# Designing a minibinder against Campylobacter PcaC

Target, PcaC: MKDTTTQENRKIKGREIQNTIFGEANITKMIESTPEDKAFINDFLSANCFGDYYTRMGLDLKTRELLTLVYLISLGGLDNQVKAHIQGNLNMGQSRKDLLNIIAALIPYIGYPKALNALNLLDDIKK

Starting binder: SSSSMDLILLALAMALIVVIAQSGSDSPRGRRALEELAEILDELEKSDDPSVQEVVREFREIYERLRS

A model of the two together, with the target as the first chain:
Amino acid sequence: MKDTTTQENRKIKGREIQNTIFGEANITKMIESTPEDKAFINDFLSANCFGDYYTRMGLDLKTRELLTLVYLISLGGLDNQVKAHIQGNLNMGQSRKDLLNIIAALIPYIGYPKALNALNLLDDIKK
Amino acid sequence: SSSSMDLILLALAMALIVVIAQSGSDSPRGRRALEELAEILDELEKSDDPSVQEVVREFREIYERLRS
């Protein structure tokens, strides 16, 4: 059965998860820097992605953060988002070695350029 | 161990979902990716990890929407 919680409640929960993964200062800066005509997307992101998707039973935040990273890498051309979610994965305890192996496993499906770009971004992020 | 293989298969499934969305389900690449996704989901359904089974159910729902 679908969640009957209001969108505002899902947004609040999602924002708490975003703060946990990325840091409250970073999330606040992202929201405040978003142009007004796109501000509603931050609400959708908090409520729908982090509030609903990241809180579904049966899957921890570490694995959800990994799947988000893979999604962004696979889209291509989203370097800032990929860097942020690489850091999110490291914050959740994913090792650099595991990220390397997972990104390499994507190569047959998403191609070398997207995967190699993601590996370069992994190298760019300090410990 | 089995959780490492499950993570890899989940990552591959996510990547294939993106490939299908970008290529279109009716394109040759999208149709092949749909076939590969179904095979990966079949393998993931063998997992004894309940949290993996929950994600597989979500990916099956996405798979059905993409193939329709």
């Amino acid at each position: 059965m679908k969640d009957t919680t209001t969108q505002e409640n899902r947004k609040i929960k999602g924002r708490e998860i975003q703060n946990t993964i990325f840091g409250e200062a970073n999330i606040t800066k992202m929201i405040e820097s978003t142009p007004e005509d796109k501000a509603f997307i931050n609400d959708f992101l908090s409520a729908n992605c982090f509030g609903d998707y990241y809180t579904r039973m049966g899957l921890d935040l570490k694995t959800r953060e990994l799947l988000t990273l893979v999604y962004l890498i696979s889209l291509g051309g989203l370097d800032n988002q990929v860097k942020a979610h690489i850091q999110g994965n490291l914050n959740m305890g994913q090792s650099r070695k595991d990220l390397l192996n997972i990104i390499a496993a994507l190569i047959p499906y998403i191609g070398y350029p997207k995967a190699l770009n993601a590996l370069n971004l992994l190298d760019d992020i300090k410990k | 161990s089995s959780s490492s293989m499950d993570l890899i298969l989940l990552a591959l499934a996510m990547a294939l979902i993106v490939v299908i969305a970008q290529s279109g389900s009716d394109s040759p690449r999208g149709r092949r990716a749909l076939e590969e996704l179904a095979e990966i989901l079949d393998e993931l359904e063998k997992s004894d990890d309940p949290s993996v089974q929950e994600v597989v159910r979500e990916f099956r729902e996405i798979y059905e929407r993409l193939r329709s």

All structures and outcomes described here are computed predictions, and none has been measured in an experiment.

## 1. M14Y

M14Y scores below the starting design, which remains the baseline. Met14, in the binder's first helix, lies against the target's Leu67, Val70 and Tyr71, whereas the tyrosine variant cannot be placed reliably on the target. A flexible methionine probably follows this hydrophobic surface in a way that a rigid, hydroxyl-tipped ring cannot.

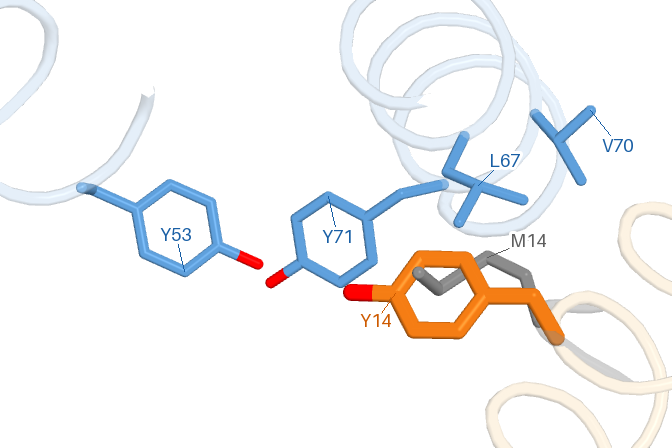
M14Y beside Tyr53, Leu67, Val70 and Tyr71 of the target, with the old side chain in gray, the new one in orange and target residues in blue. Each close-up shows one of several predicted models, with close polar atoms joined by dashes; a bond that most other predictions lack is treated as absent in the text.

## 2. A11G/E54D

With A11G/E54D the modelled interaction gets weaker, and neither mutation is kept. Binder Ala11 in helix 1 grazes the target's Leu67, Val70, Ile102 and Leu106, while binder Glu54 in helix 3 just reaches target Met57. The variant's binding mode is uncertain. Glycine removes a methyl group and tends to loosen helices, and aspartate shortens the acidic side chain, so either could be responsible.

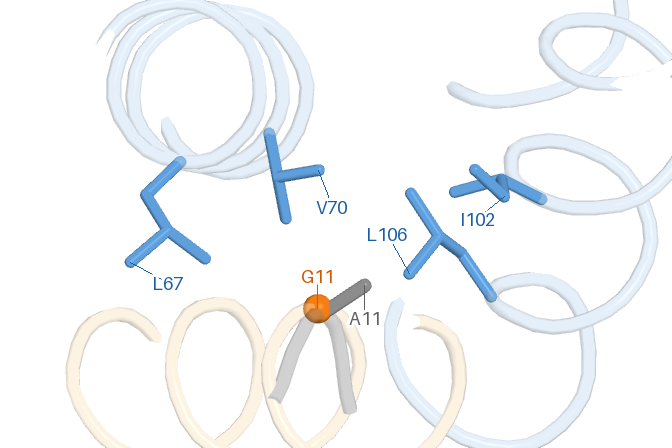
A11G, laid onto the earlier design's pose, with target Leu67, Val70, Ile102 and Leu106.

## 3. L44A

L44A is predicted to be advantageous and becomes the baseline. Neither leucine nor alanine makes a lasting target contact from this position in binder helix 2. Elsewhere on that helix, Glu36 now rests against target Tyr109. The helix may settle a little differently, but the contacts offer no direct explanation.

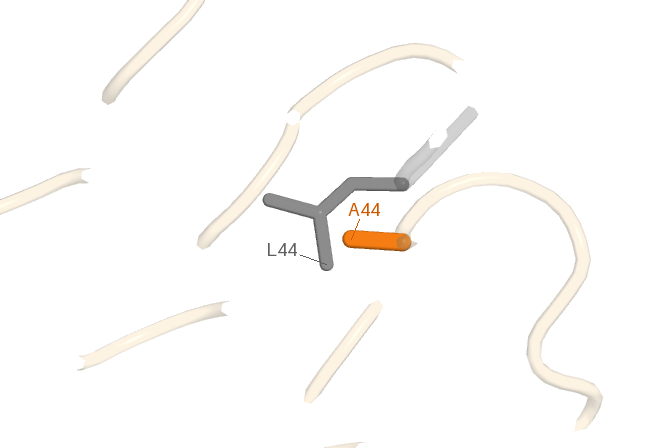
L44A, with no target residue near enough to be drawn.

## 4. S2P/V55I

The modelled interface improves with S2P/V55I, and both mutations join L44A in the baseline. In binder helix 3, Val55 meets target Leu59, whereas Ile55 meets Thr63 and Leu67. In the binder's N-terminal loop, Ser2 brushes target Thr63, and Pro2 brushes Asp60 as well. The contact between binder Glu36 and target Tyr109 disappears. Isoleucine's extra carbon may fill space better and proline may stiffen the loop, but their contributions cannot be separated here.

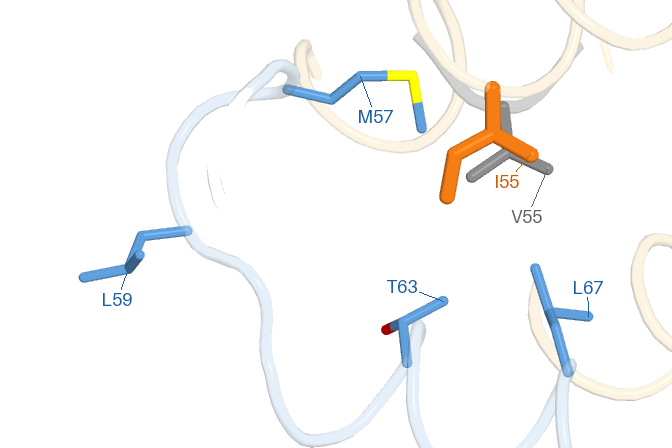
V55I among target Met57, Leu59, Thr63 and Leu67.

## 5. E58D

E58D brings a large predicted loss and is discarded. Glu58, in binder helix 3, forms a salt bridge with target Arg64 and leans on target Met57. With aspartate, no dependable bound arrangement emerges. The charge is the same but the side chain is one methylene shorter, which suggests that the carboxylate needs glutamate's reach.

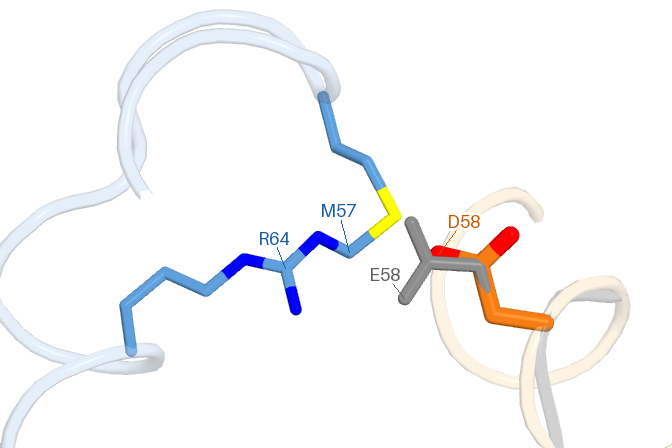
E58D, superimposed on the earlier design's pose, with target Met57 and Arg64.

## 6. V18K/Q22D

V18K/Q22D scores far below the baseline, which stays in place. Both positions are in binder helix 1. Val18 nestles among the target's Tyr71, Ser74 and Leu75, and Gln22 hydrogen-bonds to target Lys114 and the Leu75 backbone. The variant has no well-defined position on the target. Lysine may bury a charge in a largely nonpolar patch, and aspartate may be too short for glutamine's partners, besides lacking its amide donor. Either mutation could account for the loss.

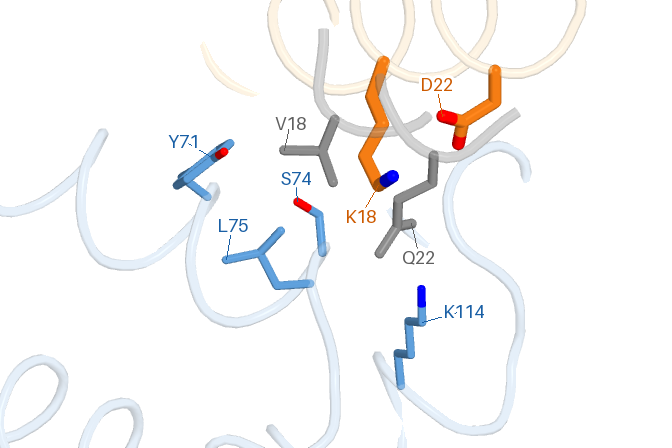
V18K/Q22D with target Tyr71, Ser74, Leu75 and Lys114.

## 7. A15V

A15V is predicted to be highly damaging and is not kept. Ala15, in binder helix 1, only skims the target's Val70, Ser74, Leu106 and Ile110. Valine presses more firmly on target Leu106, Tyr109 and Ile110, but its neighbors pay for it: binder Leu12 loses target Leu106, and binder Val18 and Gln22 both lose target Leu75, including the backbone hydrogen bond. The larger side chain seems to prop the helix away from the surface, so light contact need not mean spare room.

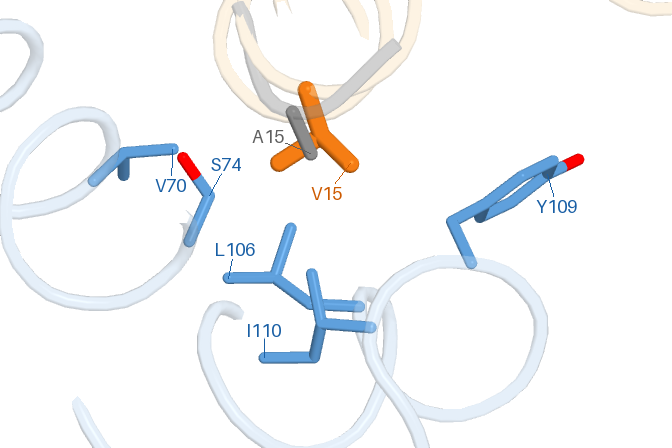
A15V facing target Val70, Ser74, Leu106, Tyr109 and Ile110.

## 8. A15W

With A15W the modelled interface deteriorates sharply, so alanine stays. A bulky indole replaces the methyl group that sits near target Val70, Ser74, Leu106 and Ile110, and the binder no longer docks convincingly. As with valine, crowding is the likely cause.

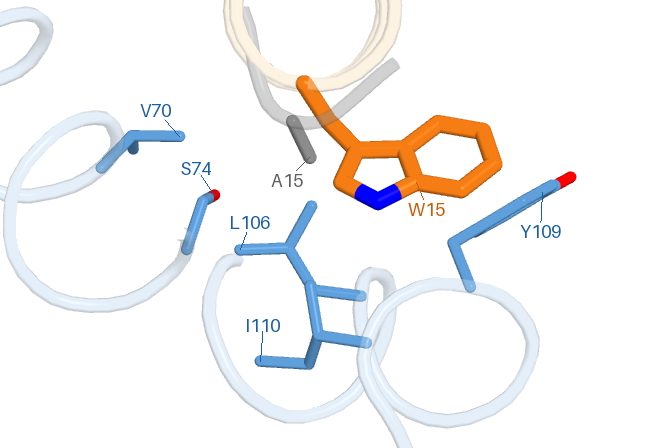
A15W with target Val70, Ser74, Leu106, Tyr109 and Ile110.

## 9. E54Y

E54Y is predicted to be tolerated, scoring about level with the baseline without replacing it. Binder Glu54 lies against target Met57, and tyrosine extends that contact to target Leu59. Meanwhile, binder Glu58 loses its own contact with Met57. The gain and the loss may simply cancel.

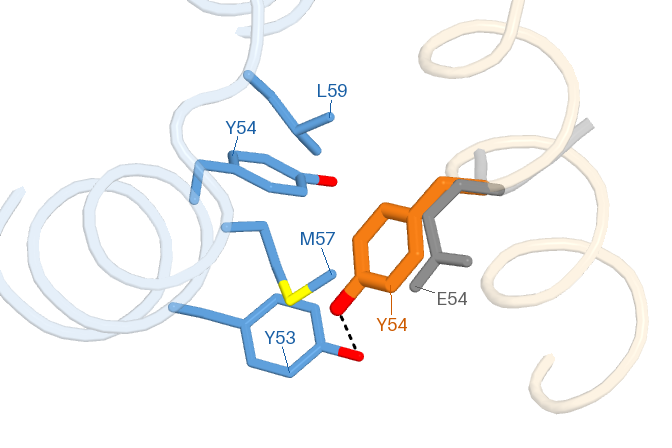
The binder's E54Y beside the target's Tyr53, Tyr54, Met57 and Leu59.

## 10. R29W

The modelled interaction gets much weaker with R29W, which is dropped. Arg29, in binder helix 2, only grazes target Tyr109 in the baseline, although it hydrogen-bonds to that residue's backbone in the starting design. Tryptophan makes no persistent target contact, and the binder shifts position. The faint contact alone hardly explains so large a loss; perhaps the rigid ring disturbs how the helices sit.

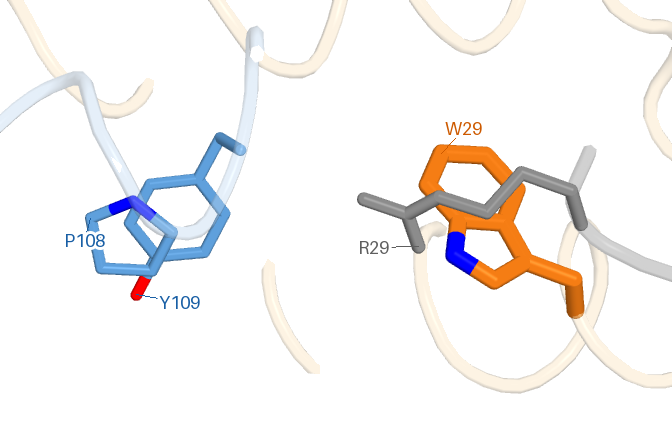
R29W near target Pro108 and Tyr109.

## 11. Q22F

Q22F produces a large predicted loss, leaving the baseline unchanged. The amide of binder Gln22 hydrogen-bonds to target Lys114 and the Leu75 backbone. A phenyl ring can do neither, and the variant's placement is unresolved. Together with V18K/Q22D, this suggests that the position needs a polar group with suitable reach and bonding geometry.

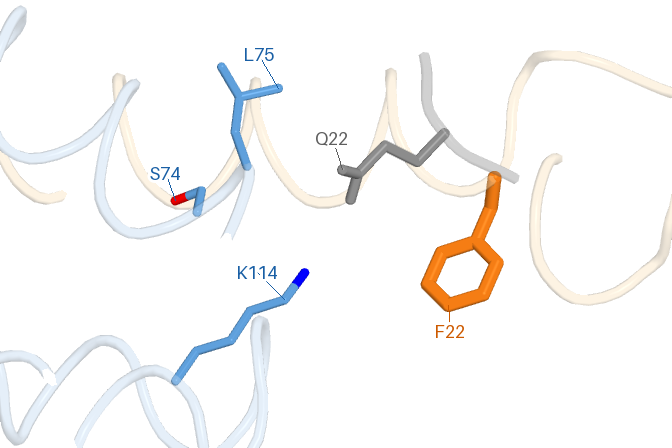
Q22F, laid onto the earlier design's pose, with target Ser74, Leu75 and Lys114.

## 12. E58K

E58K scores far below the baseline and is set aside. The binder's salt-bridge partner for target Arg64 becomes a positive residue, and no trustworthy complex is predicted. Repulsion plausibly replaces attraction. Read alongside E58D, the result implies that both charge and length matter here.

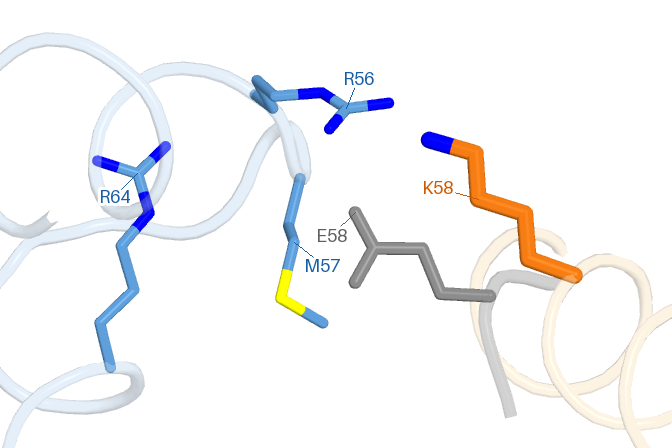
E58K with target Arg56, Met57 and Arg64.

## 13. V18Y

The modelled interface deteriorates greatly with V18Y, so valine is retained. Binder Val18 fits against target Tyr71, Ser74 and Leu75, while the tyrosine variant finds no clear seat on the target. Tyrosine and the earlier lysine both extend well beyond valine, so this patch probably favors a compact nonpolar side chain.

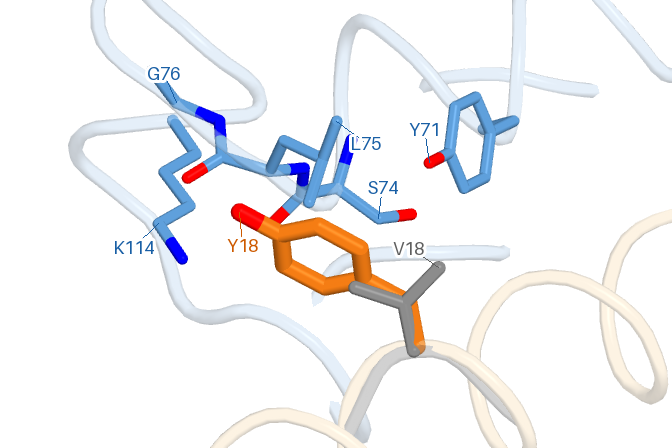
V18Y, superimposed on the earlier design's pose, with target Tyr71, Ser74, Leu75, Gly76 and Lys114.

## 14. A15I

A15I is predicted to be severely damaging and is not carried forward. Alanine's light contacts with target Val70, Ser74, Leu106 and Ile110 give way to an uncertain binding mode. Valine, tryptophan and isoleucine are all hydrophobic and all fare badly, which points to size as the limit at binder position 15.

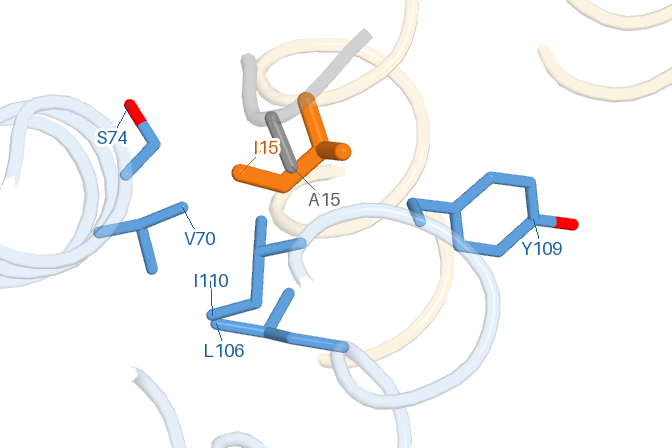
A15I facing target Val70, Ser74, Leu106, Tyr109 and Ile110.

## 15. P2L

P2L gives a predicted loss, and proline stays in the baseline. Binder Pro2 lightly touches target Asp60 and Thr63, whereas leucine brushes only Thr63. Such marginal contacts explain little. Proline's restricted backbone may help organize the binder just ahead of helix 1, though this comparison does not show whether it outperforms the original serine.

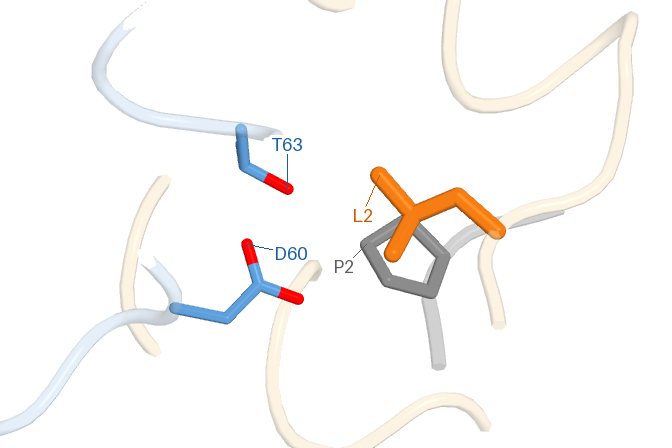
P2L near target Asp60 and Thr63.

## 16. L12I

With L12I the modelled interaction gets much stronger, and the variant becomes the baseline. In binder helix 1, Leu12 contacts the target's Ala105, Leu106 and Tyr109. Isoleucine keeps only Tyr109, while binder Glu36 regains its contact with that same tyrosine. Moving the side-chain branch closer to the backbone may let both helices settle better around Tyr109, although the contacts alone do not explain the size of the gain.

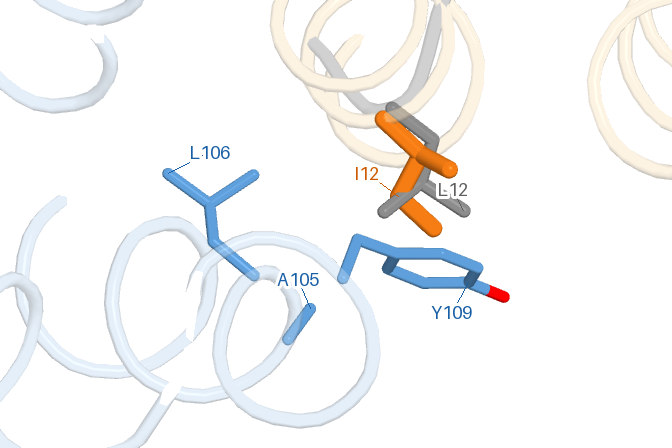
L12I with target Ala105, Leu106 and Tyr109.

## 17. S51E

S51E scores about the same as the baseline and is not adopted. Ser51, in binder helix 3, scarcely reaches target Asp60. Glutamate lies against target Leu59, Asp60 and Thr63, hydrogen-bonding to Thr63 and the Asp60 backbone, and binder Glu54 gains contacts with target Met57 and Leu59. However, the new carboxylate sits close to the negative charge of Asp60, and repulsion may offset the added interactions.

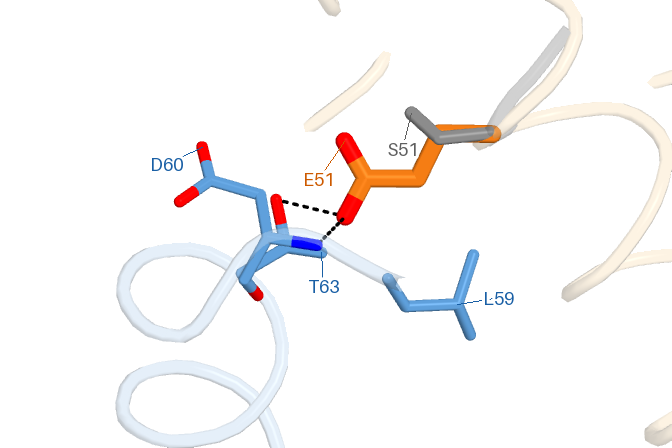
S51E beside target Leu59, Asp60 and Thr63.

## The final design and what PcaC wants from a binder

The best design overall carries S2P/L12I/L44A/V55I. It scores far above the starting binder, and its interface is predicted with confidence.

Final binder: SPSSMDLILLAIAMALIVVIAQSGSDSPRGRRALEELAEILDEAEKSDDPSVQEIVREFREIYERLRS

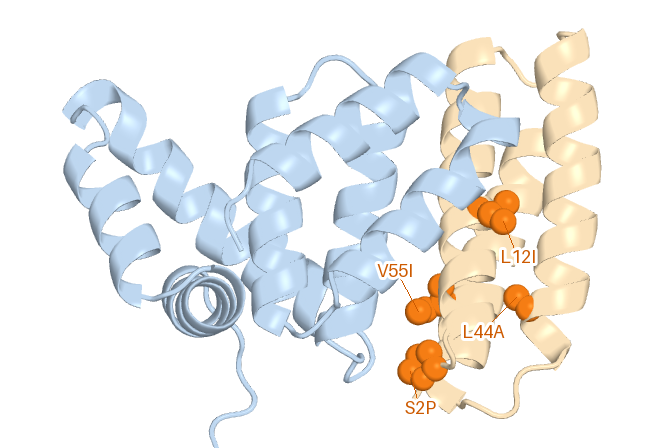
The whole final complex, with the target in pale blue, the binder in pale orange and side chains that differ from the start as orange spheres.

The predictions favor a closely fitted hydrophobic face on binder helix 1. Leu7 meets target Thr63 and Leu66, Ala11 meets Val70, flexible Met14 covers Leu67, Val70 and Tyr71, and compact Val18 sits against Tyr71, Ser74 and Leu75. Among the residues tried at binder position 15, only alanine appears small enough. Target Tyr109 is a second focus, gathering the binder's branched Ile12, Leu16 and Glu36 and accepting a backbone hydrogen bond from Arg29. On helix 3, nonpolar Ile55 and Phe59 close in on target Leu67.

Around this core, the predictions favor polar side chains of matching length and chemistry: glutamine at binder position 22 for target Lys114 and the Leu75 backbone, and glutamate at 58 for target Arg64. Binder positions 51 and 54 each tolerate the single mutation tried, without a predicted gain.

The predictions argue against added bulk at binder positions 15 and 18, aromatic rings at 14, 22 and 29, leucine in place of Pro2, and a shorter or positively charged residue at 58. On this target, they reward a good fit more than additional contacts.